Minibinder design against a Rap1a immunity protein domain-containing protein

The target is a Rap1a immunity protein domain-containing protein from a Gammaproteobacteria bacterium.

Target sequence: MRRKGLLKWTLAALLISSAHSAKALNATRCVFLAKAYEFHLQDPATLSQSQAFDAAFFLGYVAGFVGAERSFTLPRESTLADWADIVGRFAKTHPELHDRSRAECVFKALTEAFQQA

Starting binder: MTEAEEYEFAIEQSEGAIRFAEGQLEAVEASGDDSERARRIRASIRSTLQTLQRYLRILRRALRELRR

Predicted starting complex, target first:
């Protein structure tokens, strides 16, 4: 029995991933993390629809990254809020990395925070 | 992607973050730990959930307006 059904699912996943890059071209870059984190720090009642979009996407991205990443162990007591703060502060304090991918910056931020021993 | 499809994707991302945070909260509650640290952790998770629900309200309203 061939596994052609699995190939269809992987193709669908790739299409979804590529489709969101057009509106949020800077959202694939590290600079997005810094900007979206600033919106995340504000009272949600004060956000525009576009700012809420970015803040929500930011939290979802960090959660998804941690859920998928297997190369490091995060402290059992750390939370999504902790990870968002670490990632956002890292991006804000490293403007030289802003043109790098956001995945690279999330990885670097969490590694710096949790693998210092 | 249309603008509406982008908002649908952002809503899905927010819902995923909620499920992730709910999983963390359930684990801390199941531990039975009543220390000050555990109380701070639960408060942090609940605050994140409240924030995500507020984002969802904004995004869902925006999507309804796009579909008029």
């Amino acid at each position: 029995m061939r596994r052609k059904g699995l190939l269809k699912w992987t193709l669908a996943a790739l299409l979804i991933s590529s489709a969101h890059s057009a509106k949020a071209l800077n959202a694939t870059r590290c600079v997005f993390l810094a900007k979206a984190y600033e919106f995340h720090l504000q009272d949600p009642a004060t956000l525009s629809q576009s700012q809420a979009f970015d803040a929500a996407f930011f939290l979802g991205y960090v959660a998804g990254f941690v859920g998928a990443e297997r190369s490091f162990t995060l402290p059992r007591e750390s939370t999504l809020a902790d990870w968002a703060d670490i990632v956002g502060r890292f991006a804000k304090t490293h403007p030289e990395l802003h043109d790098r991918s956001r995945a690279e910056c999330v990885f670097k931020a969490l590694t710096e925070a949790f693998q210092q021993a | 992607m249309t603008e509406a499809e982008e908002y649908e994707f952002a809503i899905e991302q927010s819902e995923g973050a909620i499920r992730f945070a709910e999983g963390q909260l359930e684990a801390v509650e199941a531990s039975g730990d009543d220390s000050e640290r555990a109380r701070r952790i639960r408060a942090s998770i609940r605050s994140t959930l409240q924030t995500l629900q507020r984002y969802l309200r904004i995004l869902r309203r925006a999507l309804r307006e796009l579909r008029r």

Every structure and binding outcome here is a computed prediction, not a measurement.

Round 1 tests R37W/I41L/S44N. Judged against the reference (the best design so far, initially the starting binder), its predicted hold on the target is far looser. All three changes lie on the binder's second helix. W37 rests against target E77 but cannot keep the arginine's salt bridge. L41 adds contact with target T79, and N44 hydrogen bonds to that threonine, which serine only grazed. The added contacts evidently do not ensure a better fit.

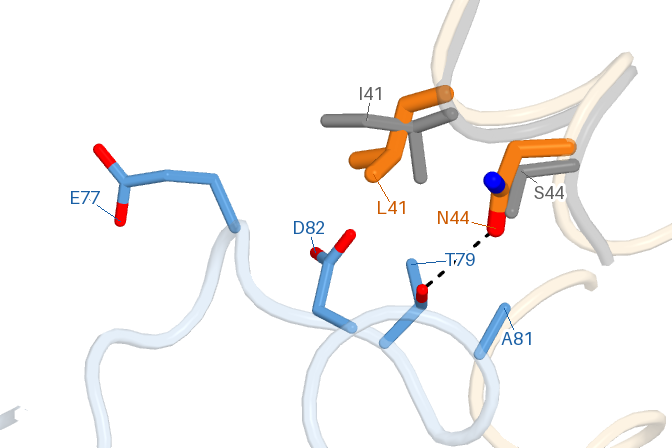
I41L and S44N near target E77, T79 and D82, with old side chains gray, new ones orange and target residues blue. Only one of the repeated predictions is pictured each time, with dashes for its possible hydrogen bonds; a bond that most other predictions lack is treated as absent in the text.

Round 2 tests E6W/Q24I/I58Y, and the computed outcome is strongly negative for binding. The variant has no reliable placement on the target, so only the old contacts offer clues. On the first helix, binder Q24 hydrogen bonds to the backbone of target S78 and L80, which isoleucine's side chain cannot do. The other changes put large rings where the binder meets target F53, Q49 and A52, possibly crowding them.

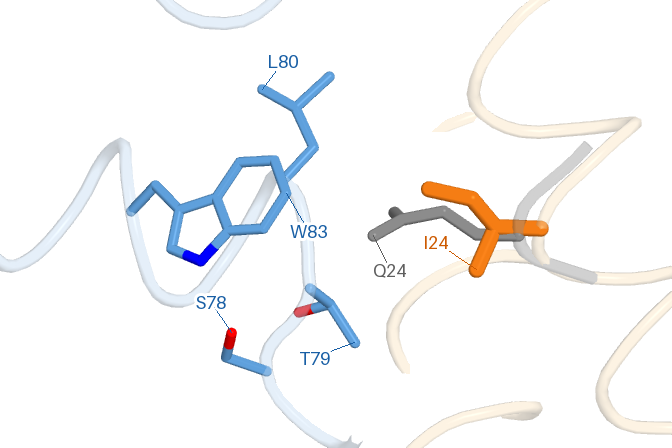
Q24I overlaid on the earlier pose, near target S78, T79 and L80.

In round 3, Q13E/T48L/L52M is predicted to reduce binding greatly, and the model settles on no clear pose. In the reference, binder Q13 lies against target F57, binder T48 against target L80, and binder L52 against target L59. A negative charge beside the aromatic ring may be costly, as may reshaping the other two side chains.

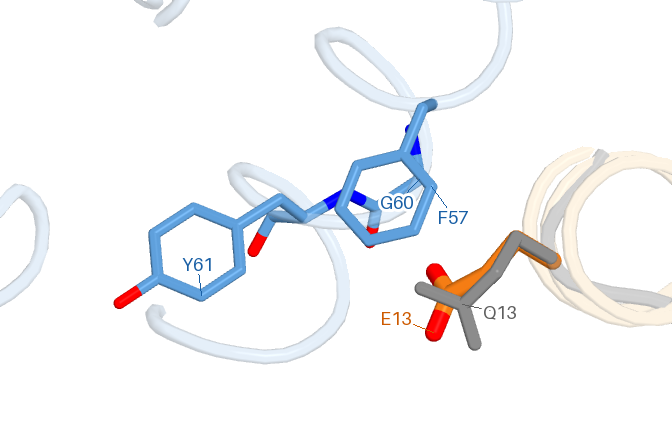
Q13E overlaid on the earlier pose, near target F57, G60 and Y61.

As for I41R/Y55I/L59Y in round 4, the binder is expected to bind far worse, and its position is uncertain. Binder Y55 normally hydrogen bonds to target H40 and nestles among target P44, A55, A56 and L59. Isoleucine offers neither its hydroxyl nor its reach. The accompanying changes enlarge side chains facing target E77 and F53, so the loss has several possible sources.

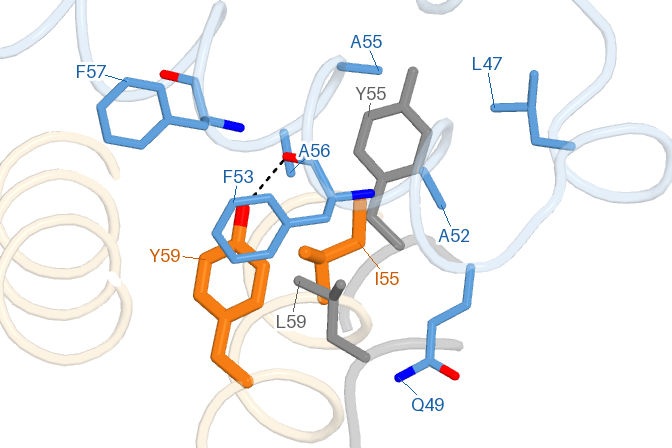
Y55I and L59Y near target A52, F53, A55 and A56.

Round 5 tests R37K/L52E/I58V. Modeled binding is far worse than that of the reference, with no dependable pose. Lysine keeps the charge that pairs with target E77, and valine only shortens the side chain facing target Q49 and A52. L52E is the likeliest suspect, since it brings a carboxylate to a hydrophobic contact with target L59.

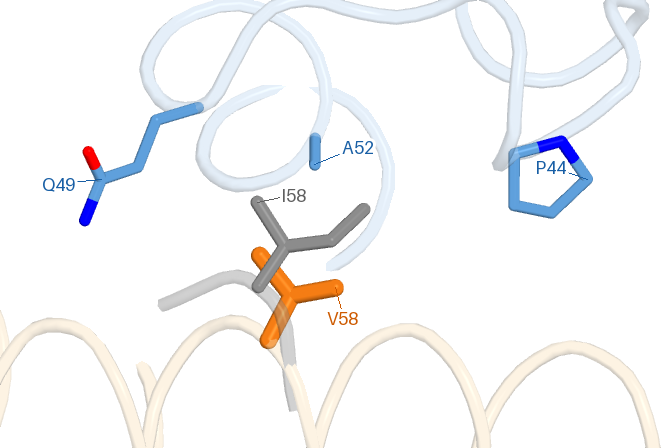
I58V near target P44, Q49 and A52.

With F9M/Q13E/I45V in round 6, the predicted grip is far weaker than the reference's. No trustworthy complex emerges. Binder F9 and Q13 both lean on target F57, so that ring stands to lose an aromatic partner and gain a charged neighbor, while valine trims the side chain facing target T79. Q13E recurs from round 3, which casts suspicion on it without isolating it.

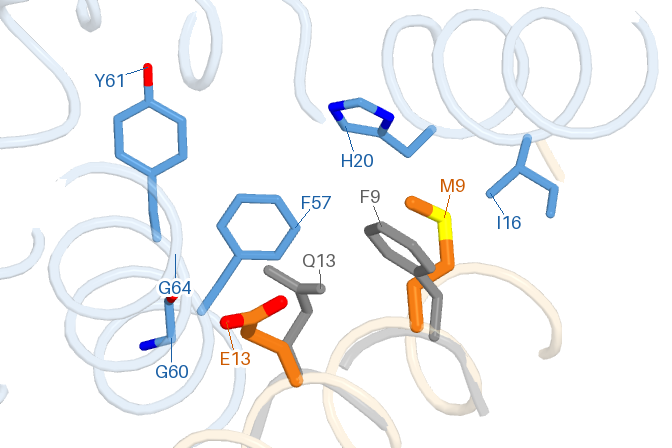
Q13E and F9M overlaid on the earlier pose, near target F57, G60 and Y61.

Round 7 tests M1F/A17I/E65Q, and the computed effect on binding is flat. Binder F1 just brushes target I16, and binder I17, like the alanine before it, only skims target L59, G60 and L80. Binder Q65 keeps the hydrogen bond to target Q49, suggesting that no charge is needed there. Elsewhere, binder S44 gains a hydrogen bond to target T79, while binder F20 loses contact with target A63 and W83. The reference stays.

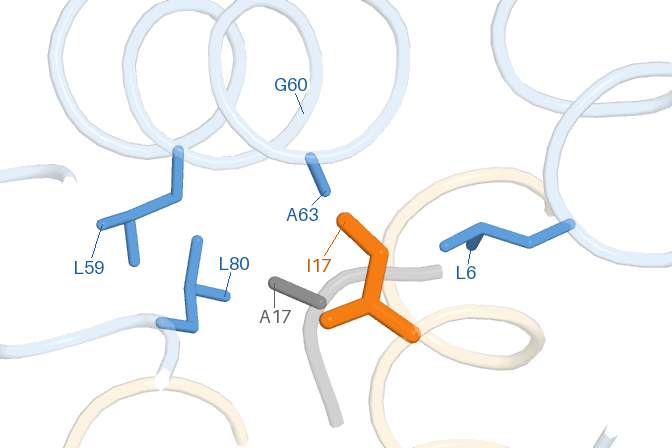
A17I near target L59, G60, A63 and L80.

In round 8, F9A/Q53K/R54Q is predicted to weaken binding sharply, leaving the pose unresolved. Alanine removes the ring that lay against target F57, and glutamine cannot keep binder R54's salt bridge to target D43. Binder Q53 had no stable contact to lose. Either loss could contribute, but this round cannot rank them.

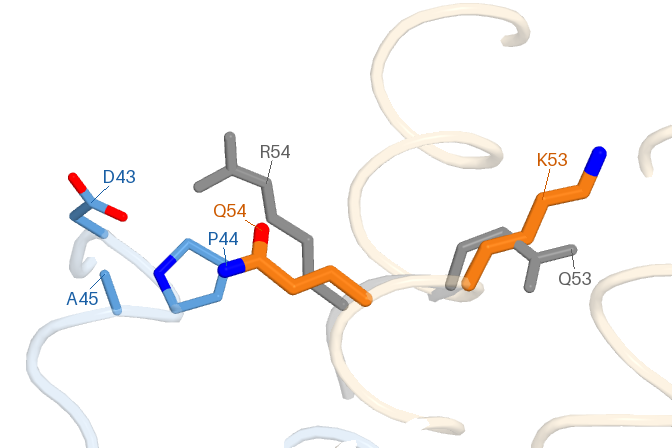
R54Q and Q53K overlaid on the earlier pose, near target D43, P44 and A45.

Round 9 brings Y7W/F20I/L59Y, and the binder ends up binding far worse in the model, without a convincing placement. Binder Y7 and L59 both touch target F53 from different helices, and enlarging them together may overfill that space. F20I also removes the ring that meets target A63 and W83. L59Y is shared with round 4, which fared similarly.

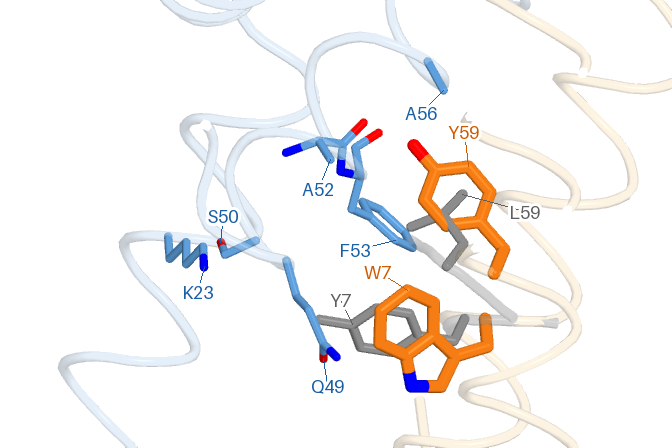
L59Y and Y7W near target Q49, A52, F53 and A56.

After Y7I/F20W/E65L in round 10, expected binding is far below the reference's. With the pose undetermined, the new contacts are unknown. Isoleucine takes an aromatic partner from target F53, tryptophan needs more room beside target A63 and W83, and leucine cannot hydrogen bond to target Q49.

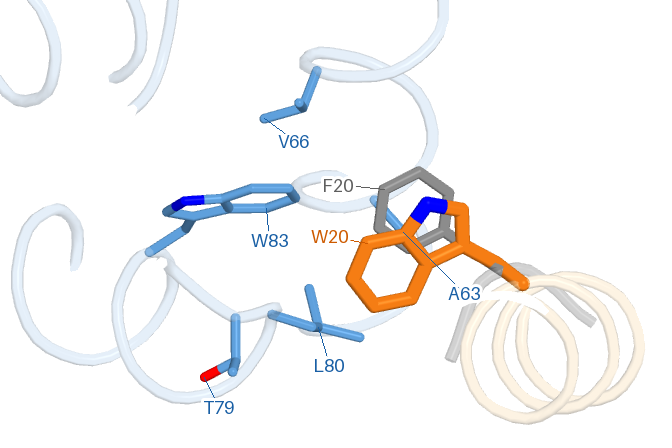
F20W overlaid on the earlier pose, near target A63, L80 and W83.

Round 11 tests Y7R/S44N/A62Y, whose predicted hold is much looser than the reference's. Binder R7 still lies against target F53, binder Y62 still meets target Q49, and binder N44 both touches and hydrogen bonds to target T79. The contacts do not explain the drop. As in round 1, the asparagine's hydrogen bond is not enough to carry the variant.

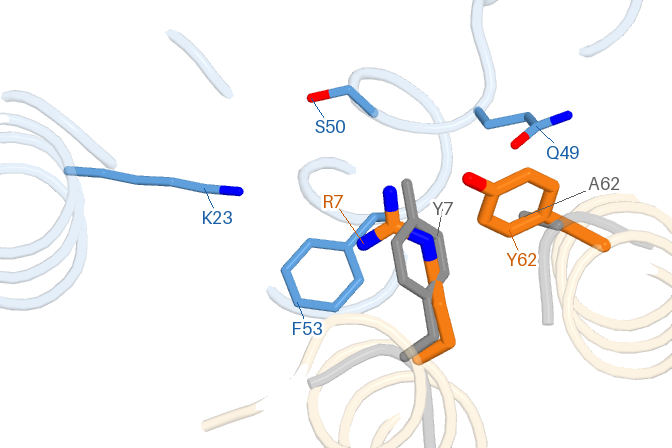
Y7R and A62Y near target Q49, S50 and F53.

For A10Y/Y55S/E65Y in round 12, the computed outcome is heavily negative for binding, and no credible pose is found. Serine is too short to replace binder Y55 between target H40, P44 and A56, echoing the loss of that ring in round 4. The new tyrosines may also be too bulky beside target F53 and Q49.

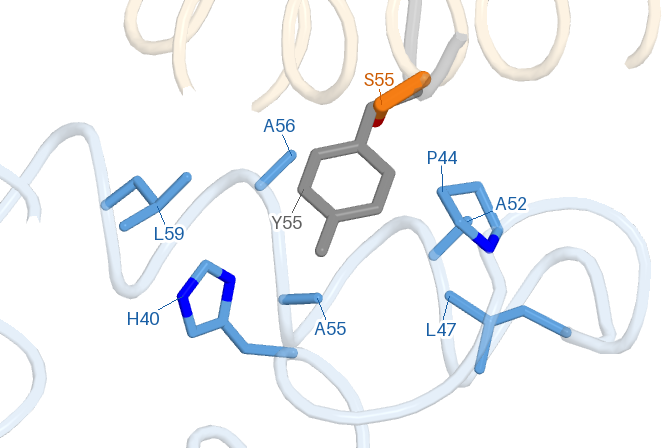
Y55S overlaid on the earlier pose, near target H40, P44, A55 and A56.

In round 13, Y7W/I45T/Q50R is predicted to improve binding, and it becomes the reference. Binder W7 keeps the contact with target F53 and extends to Q49. Binder T45 draws back from target T79, while binder I41 now touches it and binder S44 hydrogen bonds to it. Position 50 makes no lasting contact before or after.

The gain comes despite losing binder R37's salt bridge to target E77 and binder Q24's hydrogen bond to target L80. The broader ring may help, though no change is isolated. Its presence here suggests that round 9 suffered from F20I, L59Y or the combination.

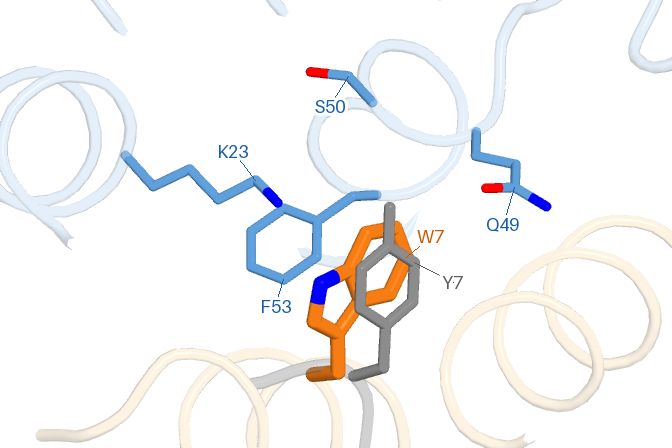
Y7W near target Q49, S50 and F53.

As for E6K/A10I/R54A in round 14, the binder is predicted to bind better, and these changes are carried forward too. Where binder A10 touched only target F53, isoleucine reaches F53, A56 and F57. It plausibly fills a hydrophobic gap for which round 12's tyrosine may have been too large. Binder K6 keeps the contact with target F53.

Binder A54 still meets target P44 but gives up the salt bridge to D43, so that bridge looks dispensable, and F9A becomes the stronger suspect in round 8. Yet binder F9 now leaves target F57, perhaps with I10 taking over its role. Binder Y55 also loses contact with target L59.

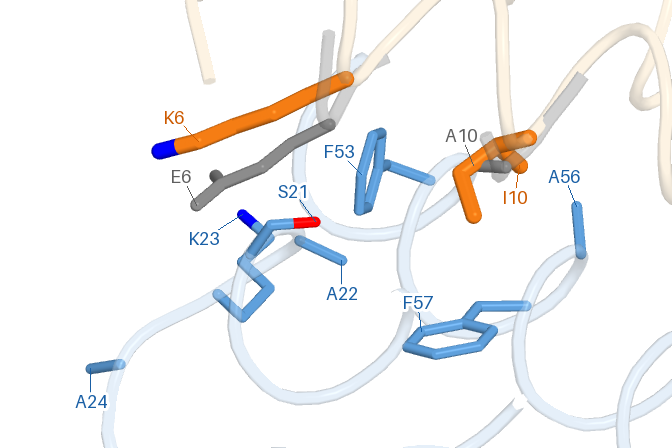
A10I and E6K near target F53, A56 and F57.

Round 15 tests F20L/R40S/I58V. Modeled binding is on par with that of the reference, which is retained. Binder L20 keeps target W83 and adds A63, and binder V58 still meets target Q49 and A52, supporting the suspicion of L52E in round 5. Serine loses binder R40's salt bridge to target D82 and its hydrogen bond to the E77 backbone. Binder S44's bond to target T79 also goes, while binder Q24 regains its bond to target L80, so gains and losses may cancel.

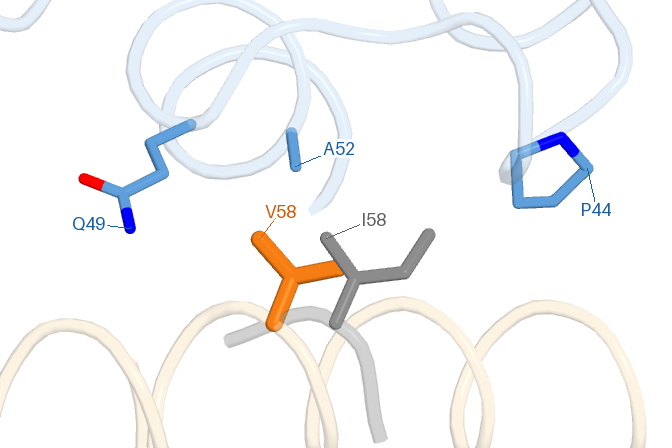
I58V near target P44, Q49 and A52.

Round 16 tests W7Y/F20Y/E65D, and the predicted hold is neither firmer nor looser, so the reference stands. Binder Y7 keeps target F53 but no longer reaches Q49, and binder Y20 meets target W83 as phenylalanine did. The shorter binder D65 loses the hydrogen bond to target Q49. Unless the changes offset one another, neither the tryptophan nor that bond is essential, which cautions against crediting round 13 to Y7W alone.

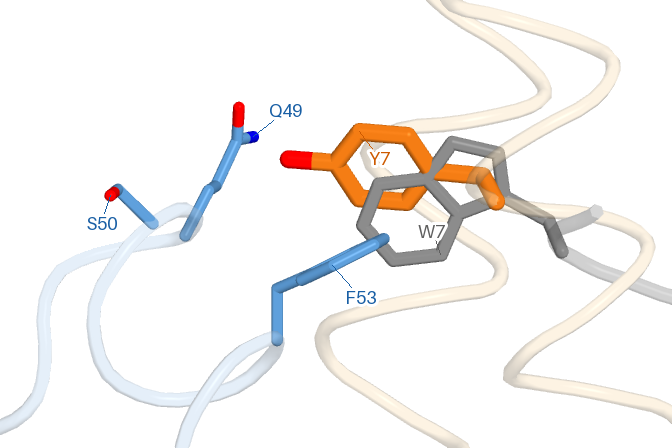
W7Y near target Q49, S50 and F53.

The best design overall is the round 14 variant, carrying E6K/Y7W/A10I/I45T/Q50R/R54A. It is predicted to bind far better than the starting binder, with a confidently modeled interface.

Final binder: MTEAEKWEFIIEQSEGAIRFAEGQLEAVEASGDDSERARRIRASTRSTLRTLQAYLRILRRALRELRR

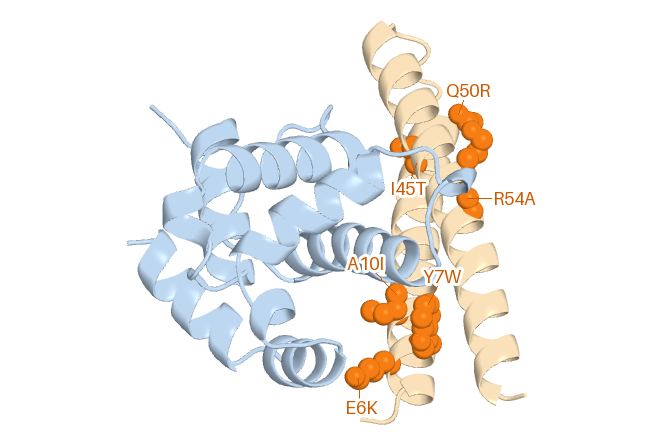
The final complex, with the target pale blue, the binder pale orange and side chains that differ from the start as orange spheres.

The predictions favor close hydrophobic packing around target F53, A56 and F57. On the binder, that means tryptophan or tyrosine at 7, isoleucine at 10, neutral glutamine at 13 and leucine at 59. They also favor keeping binder Y55, whose ring and hydroxyl engage target P44 and H40, and binder L52 and T48 against target L59 and L80. Binder position 20 accepts phenylalanine, leucine or tyrosine beside target W83, and position 58 accepts isoleucine or valine beside target Q49 and A52.

Polar contacts look more flexible. The best design uses binder R40 against target E77 and D82, binder S44 against target T79, and binder E65 against target Q49, but comparable variants do without each of these bonds. The starting salt bridges from binder positions 37 and 54 are not required.

The predictions argue against glutamate at binder positions 13 and 52, asparagine at 44, tyrosine at 10 or 59, and replacing Y55 with a smaller residue. Because every round combines changes, these cautions rest on patterns and chemistry rather than on isolated effects.